Editing an Antibody Fv Against Copper Resistance Protein C

The target was copper resistance protein C from Pseudomonas: MLLKKALTTAALLGSLLAASSVFAHAHLKSQVPAADSTVSAPTELRLVFSEGVEATFTKVTINGVPAKKLATEGSDKKTLIVTPDAPLTAGEYKVEWHAVSVDTHKSEGAYSFKVGQ

The starting binder was an antibody Fv: VH: EVQLQESGPSLVKPSQTLSLTCSVTGDSVTSRSWSWIRKFPGNKLEYMGYIKTDGSTYYHPSLKSRISITRDTSKNQYYLQLNSVTTEDTATYYCASASFGVWGAGTTVTVSS VL: DIVLTQSPATLSVTPGDSVSLSCRASQSIEFFLHWYQQKSHESPRLLIKYADALLSGIPSRFSGSGSGTDFTLSINSVETEDFGMYFCQQVDEDPYTFGGGTKLEIK

A model of the two together, with the target as the first chain:
Amino acid sequence: MLLKKALTTAALLGSLLAASSVFAHAHLKSQVPAADSTVSAPTELRLVFSEGVEATFTKVTINGVPAKKLATEGSDKKTLIVTPDAPLTAGEYKVEWHAVSVDTHKSEGAYSFKVGQ
Amino acid sequence: EVQLQESGPSLVKPSQTLSLTCSVTGDSVTSRSWSWIRKFPGNKLEYMGYIKTDGSTYYHPSLKSRISITRDTSKNQYYLQLNSVTTEDTATYYCASASFGVWGAGTTVTVSS
Amino acid sequence: DIVLTQSPATLSVTPGDSVSLSCRASQSIEFFLHWYQQKSHESPRLLIKYADALLSGIPSRFSGSGSGTDFTLSINSVETEDFGMYFCQQVDEDPYTFGGGTKLEIK
Repeated sequence: MLLKKALTTAALLGSLLAASSVFAHAHLKSQVPAADSTVSAPTELRLVFSEGVEATFTKVTINGVPAKKLATEGSDKKTLIVTPDAPLTAGEYKVEWHAVSVDTHKSEGAYSFKVGQ
Repeated sequence: EVQLQESGPSLVKPSQTLSLTCSVTGDSVTSRSWSWIRKFPGNKLEYMGYIKTDGSTYYHPSLKSRISITRDTSKNQYYLQLNSVTTEDTATYYCASASFGVWGAGTTVTVSS
Repeated sequence: DIVLTQSPATLSVTPGDSVSLSCRASQSIEFFLHWYQQKSHESPRLLIKYADALLSGIPSRFSGSGSGTDFTLSINSVETEDFGMYFCQQVDEDPYTFGGGTKLEIK
């Protein structure tokens, strides 16, 4: 998820000039378990956003299954604690998120991690 | 508690630049996003744009060529500039948090020769 | 731009009546709708966020419902302090837009 629309065509030499990130919306800065990692089965996921998010209006799925519970941690509401619907077993997991920022704007993204045997 | 207070001229002549200040108390101007909204005669509300915590801005497309929203962290203020005003810019101007939970009292600006 | 149409434009009622104010969006905005009250000479006051979440300090006689394109603000047993303008606002996509308002006035 990038500033997709503004990406230039091959006709211009300017693919991208300055690295542009999505500044107006919350974006995922880090995750526990980290993206593309292999870990022991966690009991919760921790998603850290660039700005506060509203747990009540944010949605997270793990392999298409909605999380059992979402809650923010800390007064800045930047850390979203995700409780899976059921214990995670060995395998690969795709996490999809649709965040609502405390400033009302929406954003979304996805990442994966693995649980080892 | 967060409080917002608009200030600026109540009368501006056509073709001039309207400049308004929003003073923020009870929170840092960089800790959240802030908006400008105006209400025209006849109760029509227009969302003009906002400035984010990282300083990036969004402007209503109809105003994009004439509007600027900036901030000053040392004064804990953010600003509206609207260039080349006409009588159609006569309105009450409000600053508000981007969550819309906190609003200033509003300041009425008349554009008239 | 997403157009929000509020109806009726004016609603004349007696204190104690229960009323419903309508807001219709030109396209689905899911639940991304806010409701405001604005009394004469005051700034807008956010009553309900995201269609049905009542803000702290707002009387429980106010409630919101709906999703998609059709939304309702309900006031159970109107009190004299409730007379004024009511606006809906979509916060689904920029530019955010407001409805034209419903004036709630004493009969």

All structures and outcomes here were computed, and none was checked by experiment. Binder residues carry the prefix H: or L: for the heavy or light chain, and target residues carry none. Numbering runs sequentially along each chain.

The site centred on the target's stretch from Val100 to Lys106, where two strands meet at a short loop. In that loop, Asp103 formed a hydrogen bond with H:Ser33 and rested against H:Ala98. Thr104 met H:Phe100 and L:Tyr96, while His105 was hydrogen bonded to H:Tyr50, L:Asp94 and L:Tyr96. Lys106 paired with L:Asp92 and lay against L:Phe32. On one flank, L:Phe31, L:Phe32 and L:Tyr50 covered a hydrophobic patch formed by Phe57 and Val100. On the other, H:Ser56 touched Phe23, and H:Lys52 contacted Ala24 and made salt bridges with Glu51 and Asp103.

Round 1 made the framework edit L:Lys49Arg, which was predicted to bind better than the start and became the incumbent, the best design so far. The lysine had only grazed Glu54, whereas arginine formed a salt bridge with it, probably helped by its longer reach and broad guanidinium group. Elsewhere, H:Lys52 lost its hydrogen bond to the Ala24 backbone.

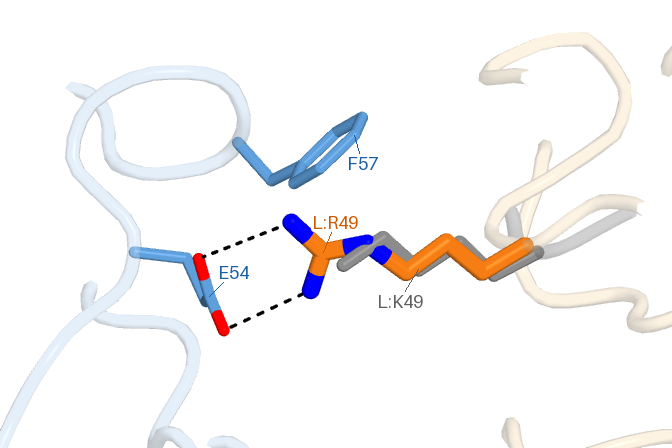
L:Lys49Arg beside Glu54 and Phe57, with the old side chain gray, the new one orange and target residues blue. In every panel, a dashed line is a polar contact in that particular model; the text goes by what most predictions agree on, which may be fewer bonds.

Round 2 tried H:Phe100Leu in CDR-H3, and predicted binding was worse than the incumbent's. The phenyl ring had rested on Thr104, but leucine found no lasting contact, perhaps being too short to span the gap. H:Ala98 also slipped from Asp103, although L:Tyr96 gained a hydrogen bond to the Thr104 backbone.

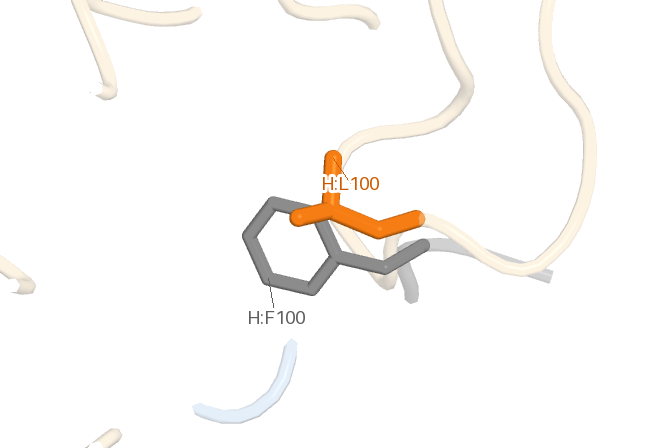
H:Phe100Leu, with the old binder laid onto the new pose and no target residue near enough to draw.

In round 3, H:Tyr50Ser in CDR-H2 left predicted binding about the same and was not kept. Tyrosine had packed against His105, while the small serine merely brushed Phe23. H:Lys52 and H:Tyr58 replaced H:Ser56 against Phe23, and H:Lys52 regained its bond to the Ala24 backbone. These adjustments may have offset the missing ring.

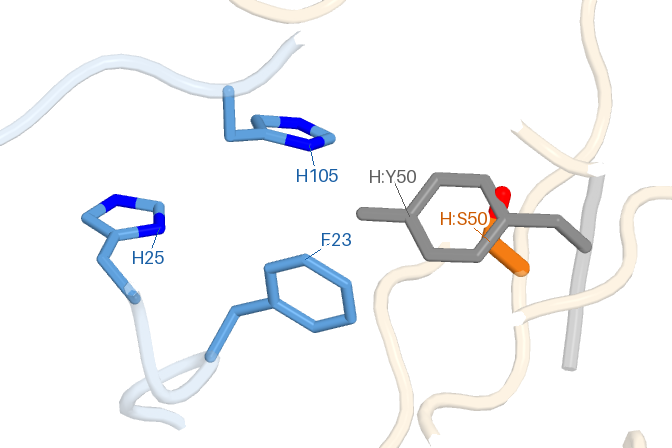
H:Tyr50Ser with Phe23, His25 and His105.

Round 4 introduced L:Arg49Ile, a variant predicted to bind far worse. Isoleucine is short and uncharged, so it cannot reproduce the salt bridge to Glu54. That is a plausible cause, but the complex could not be modelled reliably, leaving the new contacts unknown.

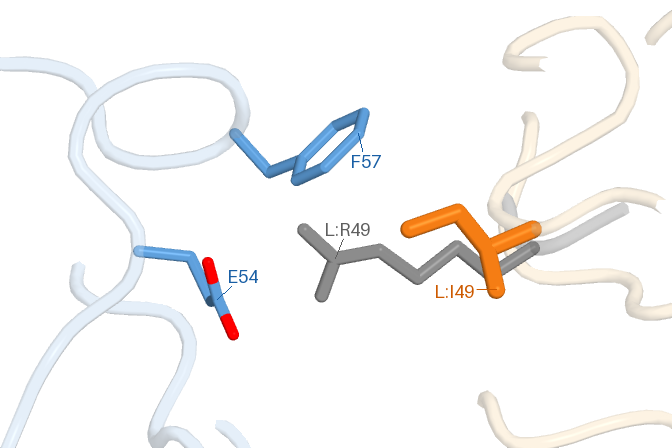
L:Arg49Ile laid onto the earlier design's pose, near Glu54 and Phe57.

With H:Ala98Ser in CDR-H3, round 5 produced no clear change in predicted binding, and the incumbent stayed. Serine sat against Asp103 as alanine had, and its added hydroxyl found no hydrogen bond partner on the target. H:Ser56 lost contact with Phe23.

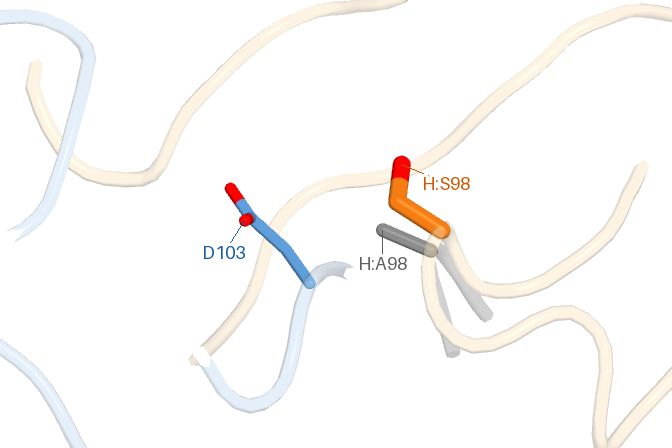
H:Ala98Ser next to Asp103.

Round 6 tested the neighbouring edit H:Ser99Asp, which was predicted to bind about as well as the incumbent and was set aside. Serine had skimmed Val102, Asp103 and Thr104, and aspartate skimmed only Val102 and Thr104, its charge unpaired with the target. The bond from H:Lys52 to Ala24 returned, while H:Ser56 left Phe23.

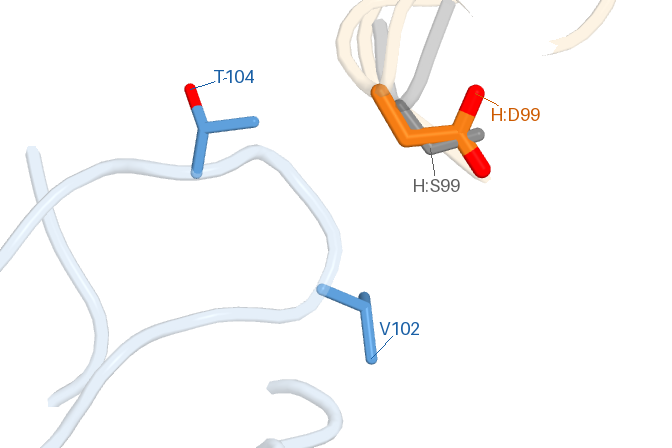
H:Ser99Asp with Val102 and Thr104.

Round 7 placed L:Tyr50Met in CDR-L2, and predicted binding became far worse. Tyrosine had lain across Phe57 and Val100, and no trustworthy pose emerged without it. Methionine is hydrophobic, but its flexible chain probably substitutes poorly for a flat, rigid ring.

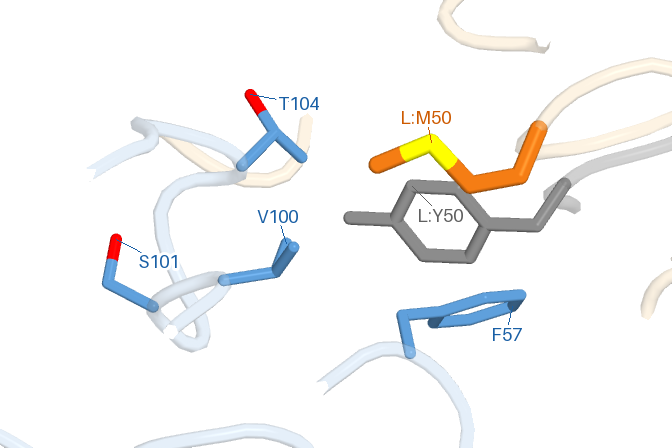
L:Tyr50Met with Phe57, Val100, Ser101 and Thr104.

The edit in round 8, H:Tyr50Arg, was predicted to bind far worse. Arginine preserved the packing against His105 and added a hydrogen bond to it, and other residues gained bonds to the Ala24 and Thr104 backbones. However, L:Asp94 lost its bond to His105, the L:Asp92 backbone lost its bond to Lys106, and H:Ser56 left Phe23. Since serine had been tolerated here, the likelier problem was a long, charged side chain disturbing its neighbours.

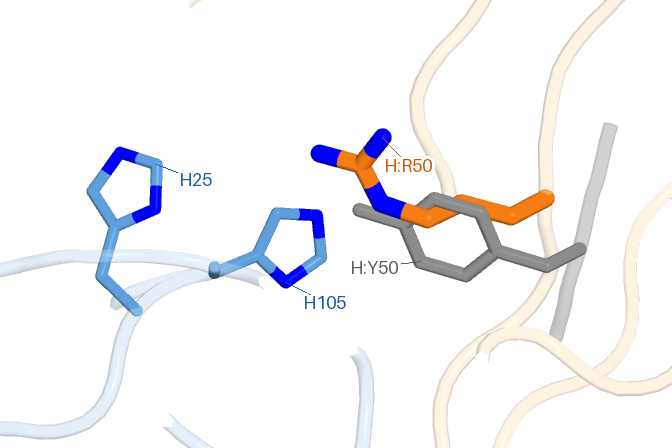
H:Tyr50Arg beside His25 and His105.

Round 9 tried L:Tyr50Ile, and the expected binding was far worse than the incumbent's. The variant had no dependable placement on the target. A branched aliphatic side chain apparently could not replace the ring over Phe57 and Val100 any more than methionine could.

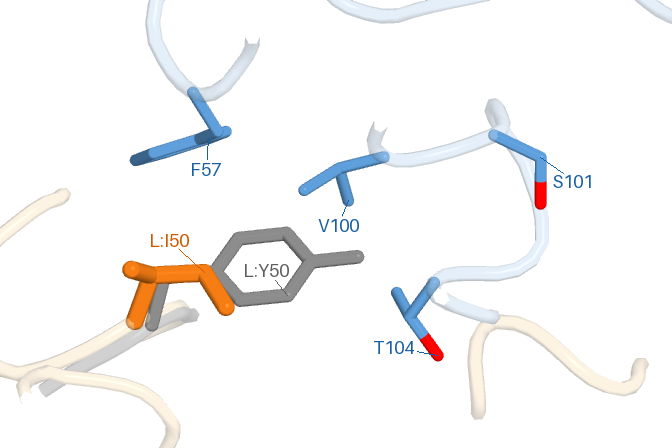
L:Tyr50Ile with Phe57, Val100, Ser101 and Thr104.

Round 10 introduced H:Ala98Glu, which was predicted to bind better and joined L:Arg49 in the incumbent. Alanine had touched only Asp103. Glutamate kept that contact, packed against His105 and hydrogen bonded to it, while its backbone bonded to Thr104. It seems to have offered a polar group with the reach that serine lacked. Around it, H:Ser33 settled against Asp103 and H:Lys52 recovered its bond to Ala24, while L:Asp94 released His105 and H:Ser56 left Phe23.

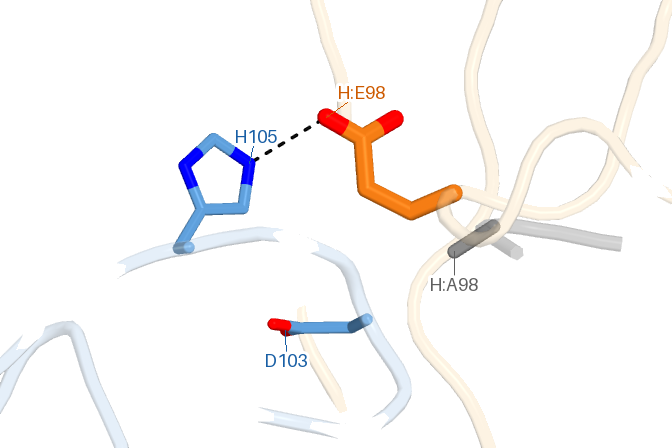
H:Ala98Glu with Asp103 and His105.

In round 11, H:Lys52His in CDR-H2 gave better predicted binding and was carried forward. In the incumbent, lysine had rested on Ala24 and bonded to its backbone. Histidine retained the packing but bonded to Glu51 instead. Its compact ring may present a hydrogen bond donor to that carboxylate with less flexibility to lose than lysine.

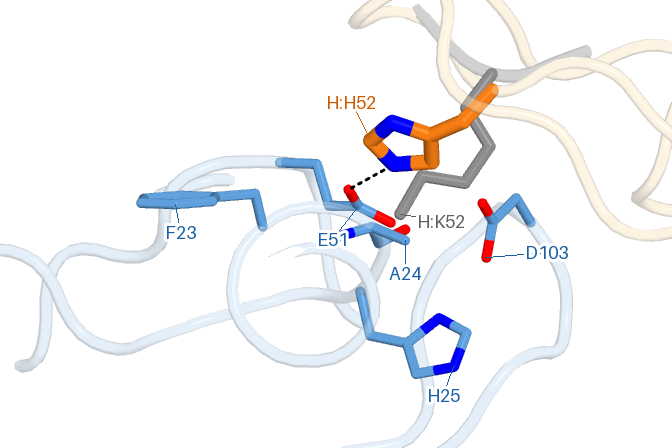
H:Lys52His among Phe23, Ala24, His25, Glu51 and Asp103.

Round 12 made the edit L:Tyr50Leu, and the result was predicted to bind far worse. As with methionine and isoleucine, no reliable complex was obtained. Together these variants suggested that Phe57 and Val100 called for tyrosine's broad aromatic face, and that hydrophobicity alone was insufficient.

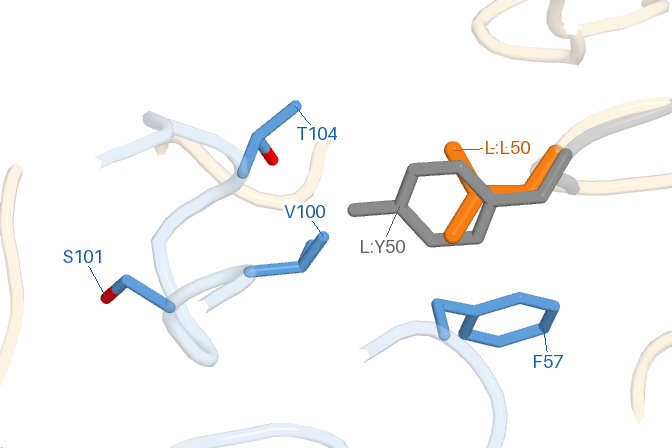
L:Tyr50Leu laid onto the earlier design's pose, with Phe57, Val100, Ser101 and Thr104.

Round 13 applied the reversion H:Glu98Ala, which worsened predicted binding, so glutamate stayed. Alanine held on to Asp103 but gave up the contacts with Thr104 and His105, and L:Val91 came away from Thr104. Hydrogen bonds from L:Asp94 to His105 and from L:Tyr96 to Thr104 returned, apparently without making up the difference.

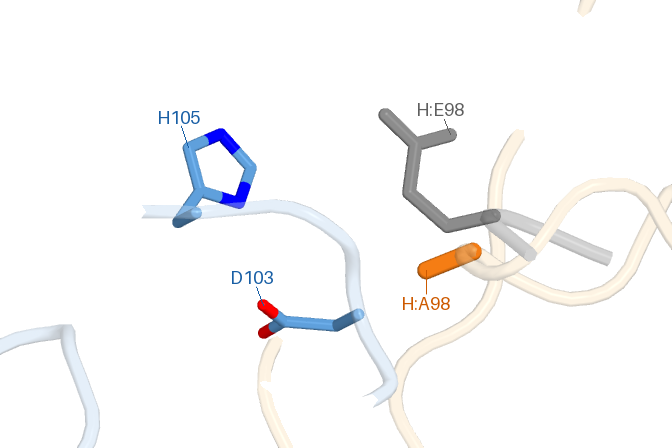
H:Glu98Ala with Asp103 and His105.

Round 14 tested L:Asp92Asn in CDR-L3, and predicted binding was essentially unchanged, leaving the incumbent in place. The backbone bond to Lys106 survived, while the side chain's salt bridge became a hydrogen bond to the same lysine. A neutral polar partner therefore seemed to suffice.

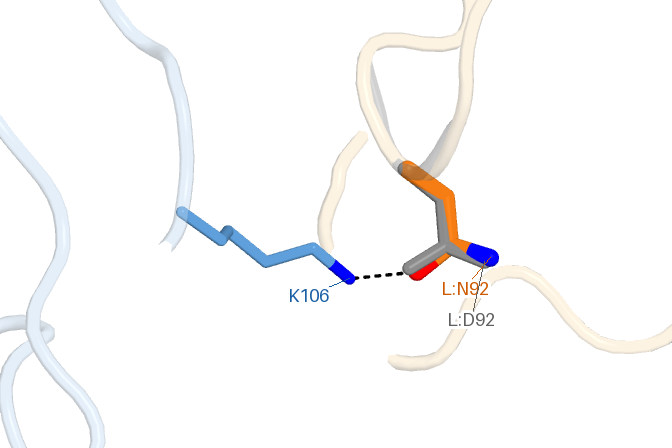
L:Asp92Asn beside Lys106.

In round 15, H:Ser99Phe gave a design predicted to bind far worse. Like serine, phenylalanine made only glancing contact with Val102 and Thr104. Nearby, however, H:Glu98 lost its backbone bond to Thr104 and its packing on His105, and L:Val91 left Thr104, although L:Tyr96 gained a bond there. Because the smaller aspartate had earlier been tolerated, the ring's bulk may have distorted CDR-H3.

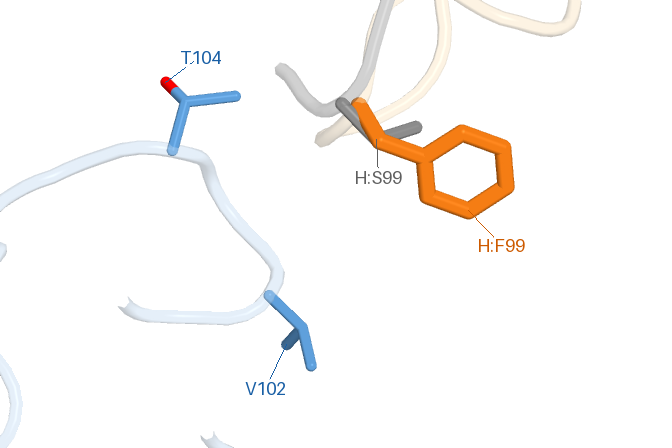
H:Ser99Phe with Val102 and Thr104.

The best design was the incumbent from round 11, which combined L:Lys49Arg, H:Ala98Glu and H:Lys52His. It was predicted to bind far better than the start, and its interface was modelled with confidence.

Its sequence was: VH: EVQLQESGPSLVKPSQTLSLTCSVTGDSVTSRSWSWIRKFPGNKLEYMGYIHTDGSTYYHPSLKSRISITRDTSKNQYYLQLNSVTTEDTATYYCASESFGVWGAGTTVTVSS VL: DIVLTQSPATLSVTPGDSVSLSCRASQSIEFFLHWYQQKSHESPRLLIRYADALLSGIPSRFSGSGSGTDFTLSINSVETEDFGMYFCQQVDEDPYTFGGGTKLEIK

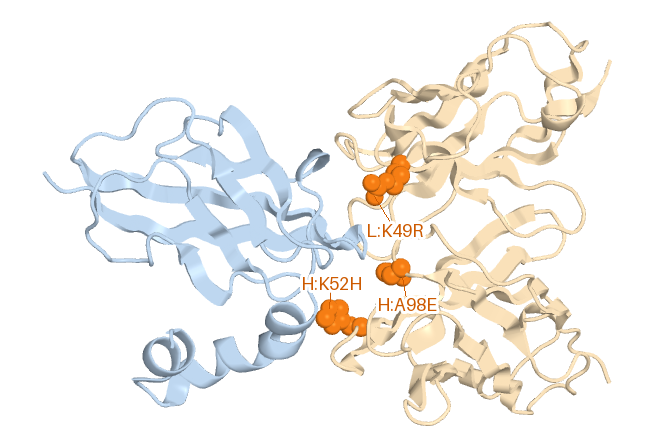
The whole final complex, with the target pale blue, the binder pale orange and the side chains changed from the start as orange spheres.

For this target, the predictions favoured a binder that surrounded Asp103, Thr104 and His105 with hydrogen bonds and close packing. That meant a long, polar glutamate at H:98 and a phenyl ring at H:100, supported by H:Ser33, L:Val91 and L:Tyr96. On the flanks, they favoured tyrosine at L:50 over Phe57 and Val100, alongside L:Phe31 and L:Phe32, with arginine at L:49 to reach Glu54 and histidine at H:52 to meet Ala24 and Glu51. Lys106 accepted either aspartate or asparagine at L:92.

The predictions argued against aliphatic replacements for L:Tyr50, L:Arg49 or H:Phe100, and against shortening H:Glu98. They also disfavoured arginine at H:50 and a bulky ring at H:99, positions that tolerated small polar residues but where these larger ones appeared to cost their neighbours contacts with the target.